Antibody mutations against a glyoxalase-like domain-containing protein

The target is a bacterial glyoxalase-like domain-containing protein, or possibly one domain of it, with this sequence: MTQVARRMGAVFVDRCSQSWIVRDPDGNFWILPSAADGWRRRQPYDADKSDHLEPVPAHYRTMLGLPF

Its binding site spans strands, helices and loops, and mixes aromatic and aliphatic side chains with polar and charged ones.

The binder is an antibody Fv that starts as: VH: QVQLVQSGAEVKKPGASVKVSCKASGYTFDDGGISWVRQAPGQGIEWMGWIIPKYGMTNYAQKVQGRVTMTTDRSTSTAYMDLRSLRSDDTAVYYCARMSGDDDDGEDELDRKHVWGQGTTVTVSS VL: DVVMTQSPLSLPVTLGQPASISCRSSQSVDSDDGDSSLNWFQQRPGQSPRRLIYKASNRASGVPDRFSGSGSGTDFTLKISRVEAEDVGFYYCMQDFGLPWTFGGGTKVEIK

This is the structural model for those sequences.
């Protein structure tokens, strides 16, 4: 068992909208609403405009309740 | 040493608001989130939400969504929790806490220390 | 929401004897890699909670080795091998697998 599978996803802050952006292990990008169940209410995010994305440390995955 | 010091006890009437402060010291305030929880008499501990000072971003529990605002003042390393439209069932001890995730990568002062404030008793009664 | 249920609610113990506290979750709190997102907290009388155990079985820094945690999935146990007077207080389990983070109802440990 490797740690790589748990860390394939990534978390970002979109500096323009101040929103959480998540790249899942399949490479899809999602924007999360500001709610406790934000991951379940995620919406597609257009990553082609990713100049605004700031990567954040891995411990934010727990704070966002991500399954990965 | 990491320390969270909260404001003093409050007694409020139903319909009023309360704002609890949480002064952080012993670490860089921007390096992690502050969670707020409460503990009612005879009930368990309830998570209310968190705020991340670096970005001002918040996440609120559904039960308090619409009545709570969490803010920070980064110049004084202080977090605030403002709860409005108080009801008798809001009577509780309110805690701020630095609740790191489960990352144990050797950053002992930052990642392994759950630190809680001393608590602020809020009593809501007529 | 994940409901956390502790038993017993009150646990009178004799000094020097073992104590065992159960925590059950309404759904699994295990990640895909097998770690359990289950914490145990101690709250001594008049004090704030402090973390004893994380990931079900790891003692937090500074926690005596008489405290141990075990379990996975939905079934978890905190054990105190030999209860000391300073162990009096409330004990809570908490899941940080998913939001909202939720706590058990607590177990009061007292000396009989």

Numbering is sequential along each chain. H: and L: mark the antibody's heavy and light chains, and unprefixed residues belong to the target. All structures are computer models, and the binding effects are predicted from them, not measured.

1. The first mutant combines H:Y55W, L:D33P and L:D96S. H:Y55 rests against V13, E54 and V56 and hydrogen-bonds to E54, while L:D33 grazes Q3 and R6, and L:D96 contacts T62. Is predicted binding up, down or flat? Flat, so the starting design remains the running best. The tryptophan keeps the tyrosine's partners and adds W20 and Y60, but both light-chain positions lose contact. Gains and losses may cancel.

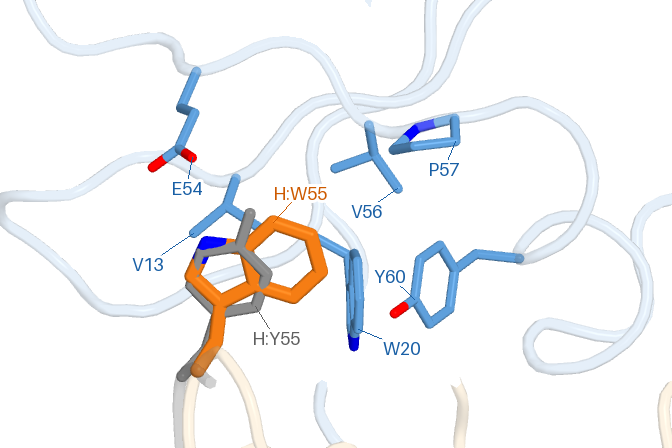
H:Y55W beside V13, W20, E54, V56 and Y60, with the old side chain gray, the new one orange and target residues blue. In every panel, a dashed line is a polar contact in that particular model; a bond that most other predictions lack is treated as absent in the text.

2. L:S37L replaces a CDR-L1 serine that has no lasting contact with the target. Is binding impaired? No, it is predicted to be preserved, and the running best is unchanged. The leucine finds no steady partner either, which may explain the result, although L:D32 now leans on F68.

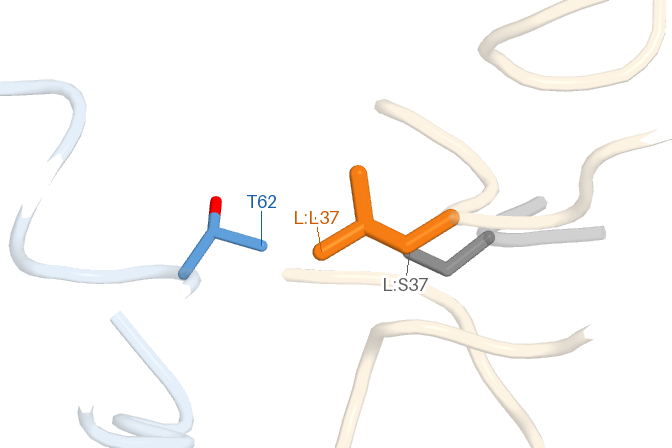
L:S37L, shown with T62.

3. H:T58I alters a residue with no stable target contact, and L:L99V shortens a CDR-L3 leucine lying against A36 and L64. Would the pair be a gain or a loss for binding? A predicted loss, and neither is kept. The mutant cannot be placed reliably on the target. Valine may be too short for the leucine's nonpolar contacts, but either mutation could be responsible.

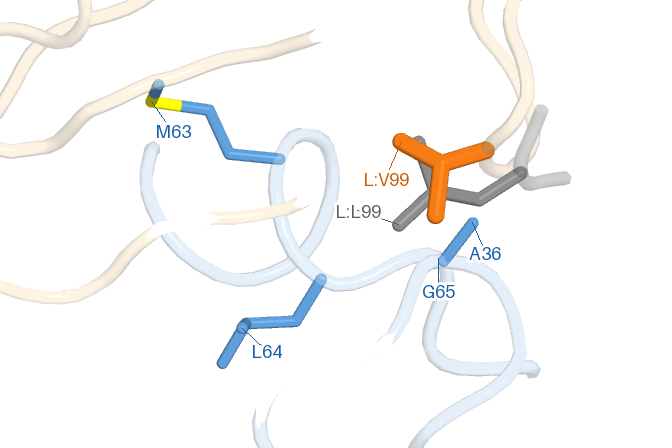
L:L99V near A36, M63, L64 and G65, with the mutant overlaid on the earlier design's pose.

4. H:K54E reverses the charge of a CDR-H2 lysine that forms a salt bridge with the target's E54. What is the net effect on binding? A predicted net gain, making this the running best. The salt bridge gives way to neighboring negative charges, which alone would not explain an improvement. However, H:Y55 leaves E54 and settles against W20 and Y60, and this aromatic packing may outweigh the repulsion.

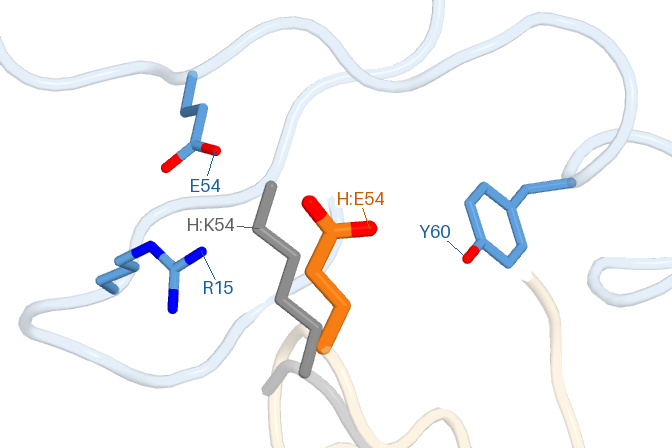
H:K54E with the target's R15, E54 and Y60.

5. L:D32T, L:D96N and L:F97Y come together. L:D32 brushes P67 and F68, L:D96 sits against T62, and L:F97 skims G65 and L66. Would this mutant lose grip on the target? No, its modelled grip stays about the same, and it is not carried forward. The new residues all touch the same stretch lightly, with the tyrosine also reaching P67, so probably little is gained or lost.

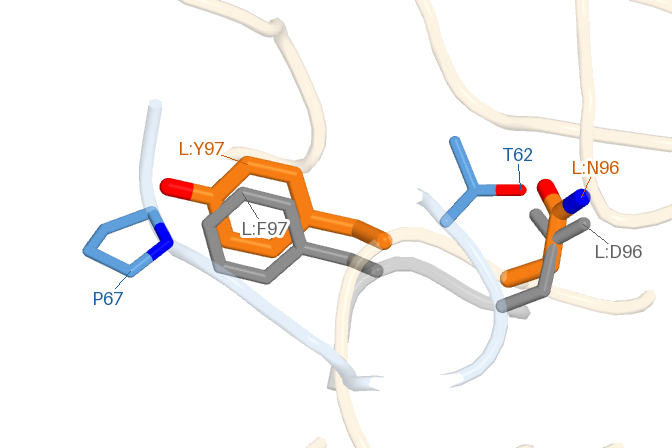
L:F97Y and L:D96N beside T62 and P67.

6. H:M57V replaces a methionine stretched across V13, Q18, S19 and W20, and L:D96Q replaces the aspartate against T62. What is the binding verdict? Strongly unfavorable: predicted binding is far weaker, and the running best stands. Valine retains only W20, glutamine scarcely reaches T62, and L:L99 loses A36. A short, branched side chain probably cannot cover the target's strands as methionine does, though the glutamine may share the blame.

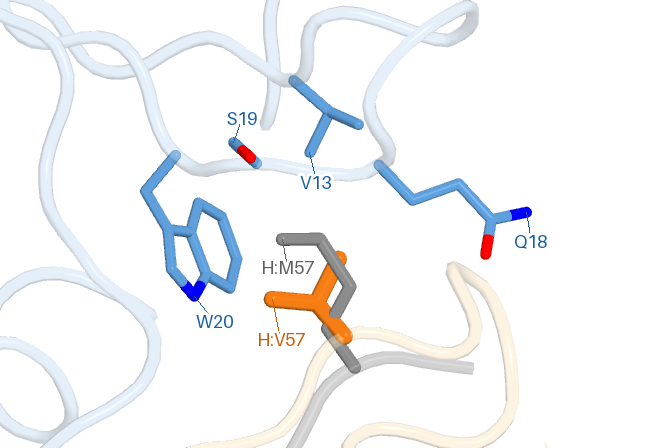
H:M57V with V13, Q18, S19 and W20.

7. H:W50Y, H:I52L and H:G56R all fall in CDR-H2. H:W50 nestles against M63 and L64 and hydrogen-bonds to the M63 backbone, H:I52 meets W20, Y60 and M63, and H:G56 has no steady partner. Does predicted binding go up, go down or stay flat? Far down, so the mutant is dropped. Tyrosine keeps the hydrogen bond but packs only against M63, leucine loses Y60, and arginine just grazes Q18. Poorer coverage of the hydrophobic patch is a likely cause.

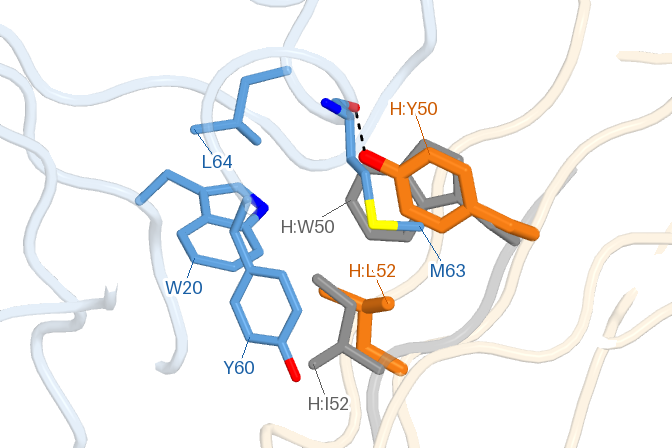
H:W50Y and H:I52L with W20, Y60, M63 and L64.

8. This mutant carries H:W50Y, H:Y55E and L:D96N. H:W50 contacts W20, M63 and L64, H:Y55 lies among V13, R15, W20, V56 and Y60, and L:D96 meets T62. Is binding impaired? Yes, severely in the prediction, and none of these is kept. No dependable bound arrangement emerges. Shrinking one aromatic ring and replacing another with a charge plausibly suits this largely nonpolar surface poorly.

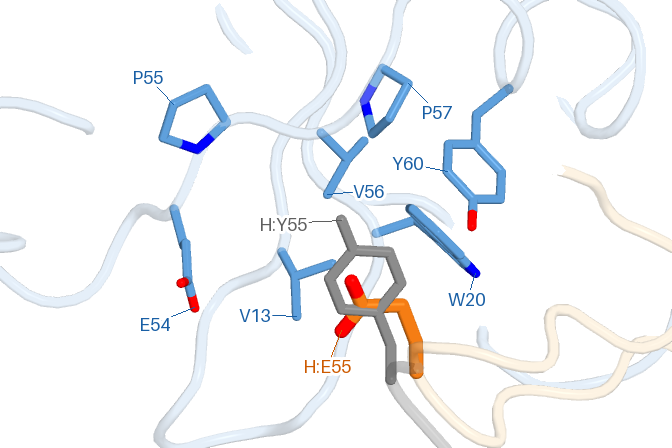
H:Y55E among V13, W20, E54, V56 and Y60.

9. H:M99E and H:D102E alter CDR-H3 residues lacking steady target contact, while L:D96N removes a charge against T62. Would they be a gain or a loss for binding? A computed gain, and all three enter the running best. H:E99 now lies against M63, H:E102 brushes H59 and T62, and L:N96 holds on to T62. Recruiting CDR-H3 may be what helps, but no single mutation can be credited.

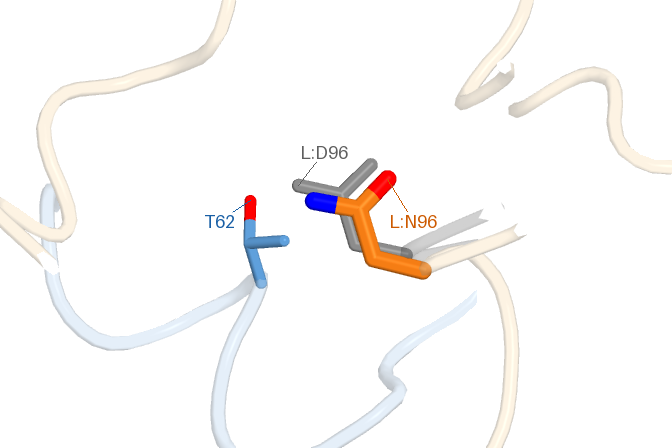
L:D96N beside T62.

10. H:Y55L replaces the ring among V13, R15, W20, V56 and Y60, and H:M57Y replaces the methionine along Q18, S19 and W20. What is the net effect on binding? A large predicted net loss, leaving the running best in place. The mutant's position on the target is too uncertain for contacts to explain it. Leucine may underfill the space at H:55, or a rigid ring may fit badly at H:57.

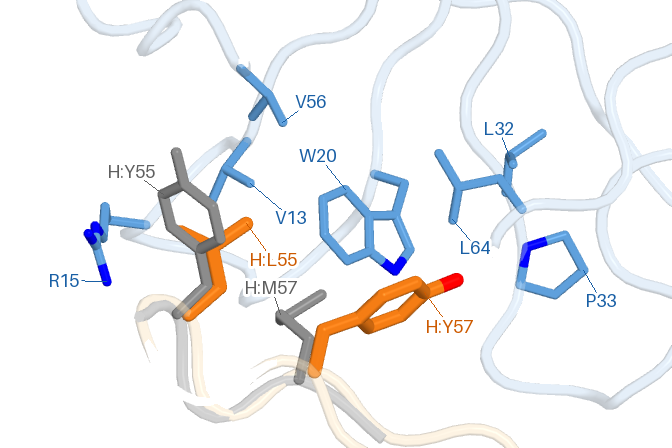
H:M57Y and H:Y55L near V13, R15, W20 and V56, with the mutant overlaid on the earlier design's pose.

11. H:D104E and L:S37L change residues that make no consistent contact with the target. Would this mutant lose grip? No, its grip is predicted to tighten, and it becomes the running best. H:E104 still has no partner and L:L37 only skims T62. Elsewhere, H:E54 gains a salt bridge with R15, and H:S100 meets M63 and hydrogen-bonds to the H59 backbone. The benefit therefore looks indirect. Since L:S37L alone made little difference earlier, it may depend on H:D104E or on the mutations adopted in between.

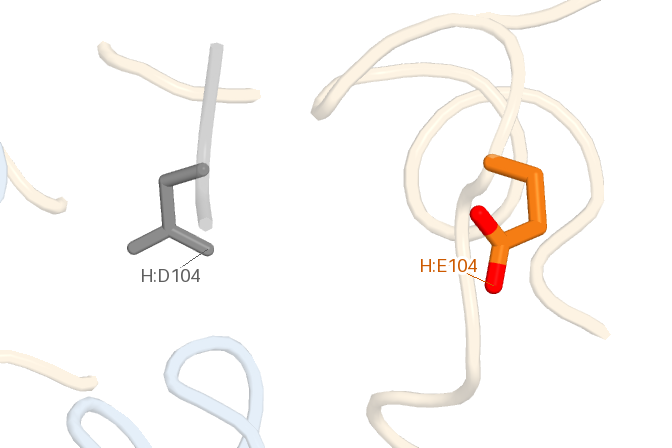
H:D104E, with the earlier binder overlaid on the mutant's pose and no target residue near enough to draw.

12. H:G56D, H:K113G and L:W101R are combined. H:G56 lightly touches Q18, H:K113 has no regular partner, and L:W101 presses on T62 and M63. What is the verdict on binding? Unfavorable, with much weaker predicted binding, so the mutant is set aside. Arginine hydrogen-bonds to the T62 backbone but loses the tryptophan's packing, while contacts at the other two positions are unchanged. The R15 salt bridge and a backbone hydrogen bond from H:G32 to Y60 also vanish. Losing the ring over M63 is a plausible, though not isolated, cause.

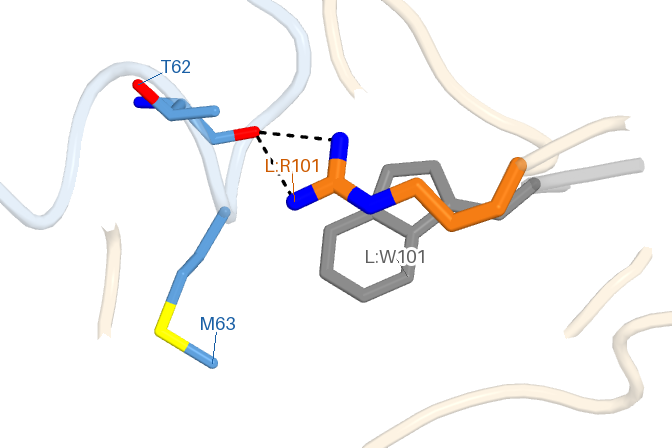
L:W101R with T62 and M63.

13. The next mutations are H:D30P, H:G33L and L:L99E. H:D30 grazes Y60, H:G33 grazes Y60 and M63, and L:L99 rests on A36, L64 and G65. Is computed binding up, down or flat? Sharply down, and the running best holds. Proline has no steady contact, and glutamate makes only glancing ones. H:L33 reaches M63, but H:I52 loses that residue, and H:W50 loses both L64 and its hydrogen bond to M63. The added leucine may crowd these neighbors, and glutamate probably suits the surface around L64 poorly.

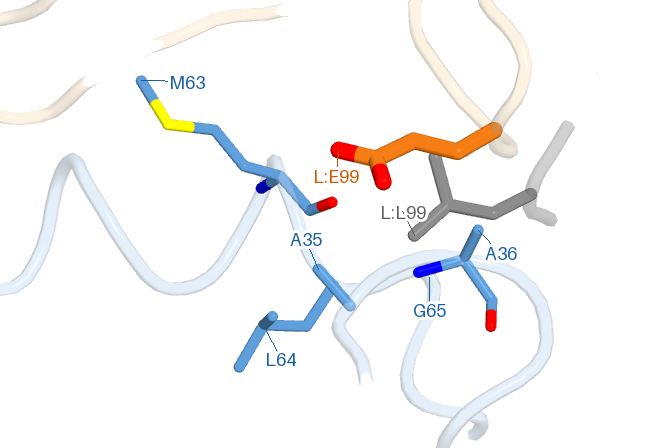
L:L99E with A35, A36, M63, L64 and G65.

14. H:I52L alone reshapes the side chain that meets W20, Y60 and M63. Is binding impaired? Yes, it is predicted to be greatly impaired, so isoleucine stays. Leucine touches the same residues, yet H:E54 loses R15, H:Y55 loses W20, and H:S100 loses its hydrogen bond to H59. Moving the branch point apparently shifts the surrounding loops, despite unchanged size and similar hydrophobicity.

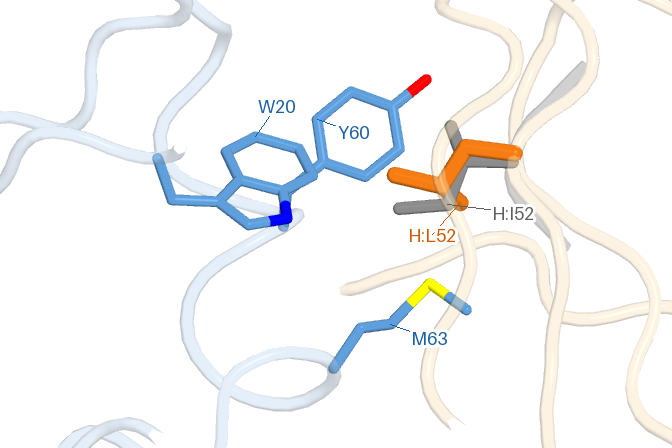
H:I52L with W20, Y60 and M63.

15. L:D32Y and L:L37F put aromatic rings into CDR-L1. L:D32 lies against P67 and F68, with a backbone hydrogen bond to P67, and L:L37 just reaches T62. Would these be a gain or a loss for binding? A predicted loss, and neither is adopted. Tyrosine preserves the aspartate's contacts and phenylalanine sits more fully on T62, but the R15 salt bridge and the H:S100 contacts with H59 and M63 disappear. Extra light-chain bulk may nudge the heavy chain out of position.

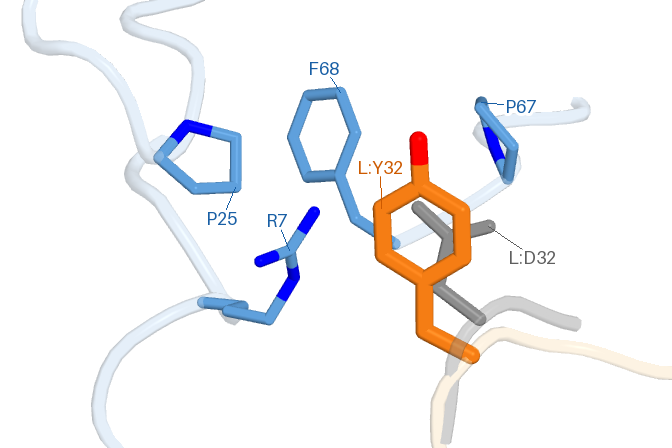
L:D32Y with R7, P25, P67 and F68.

16. H:Y55W, now on its own, enlarges the ring among V13, R15, W20, V56 and Y60. What is its net effect on binding? Essentially none is predicted, and tyrosine stays. Tryptophan trades W20 for E54 and P57 and forms hydrogen bonds with Q18 and E54, while H:D31 replaces H:S100 as a hydrogen-bond partner of H59. These exchanges seem to balance.

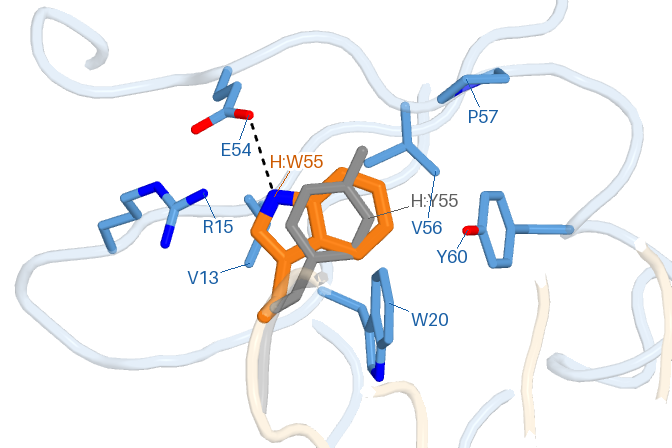
H:Y55W with V13, R15, W20, E54, V56, P57 and Y60.

The best design overall is mutant 11, which is predicted to bind far better than the start. It carries H:K54E, H:M99E, H:D102E, H:D104E, L:S37L and L:D96N.

Its sequence is: VH: QVQLVQSGAEVKKPGASVKVSCKASGYTFDDGGISWVRQAPGQGIEWMGWIIPEYGMTNYAQKVQGRVTMTTDRSTSTAYMDLRSLRSDDTAVYYCARESGEDEDGEDELDRKHVWGQGTTVTVSS VL: DVVMTQSPLSLPVTLGQPASISCRSSQSVDSDDGDSLLNWFQQRPGQSPRRLIYKASNRASGVPDRFSGSGSGTDFTLKISRVEAEDVGFYYCMQNFGLPWTFGGGTKVEIK

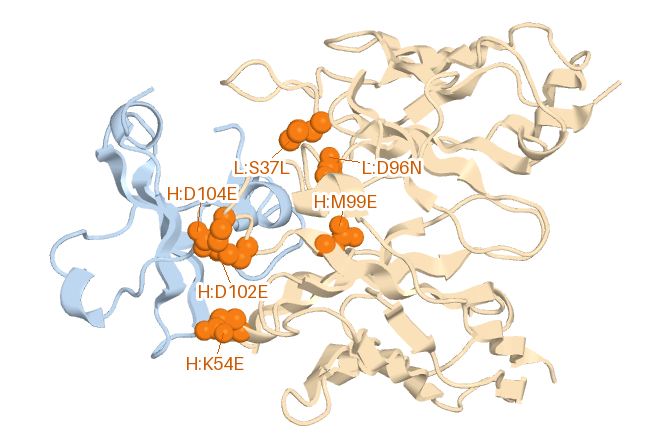
The whole final complex, with the target pale blue, the binder pale orange and side chains that differ from the start as orange spheres.

The predictions favor a binder that closely covers the hydrophobic surface of V13, W20, Y60, M63 and L64. CDR-H2 carries much of this interface, with isoleucine rather than leucine at H:52 and tyrosine or tryptophan at H:55. Tryptophan at H:50 and L:101, methionine at H:57 and leucine at L:99 also appear preferred, although that evidence comes from combined mutations. Around this core, the models favor glutamate over lysine at H:54, within reach of R15, and a CDR-H3 that meets H59 and M63 through H:E99, H:S100 and H:E102. L:96 accepts several small polar side chains. The predictions argue against shrinking or charging the core residues, and against added bulk in CDR-H1 or CDR-L1 that gains a local contact while established ones are lost.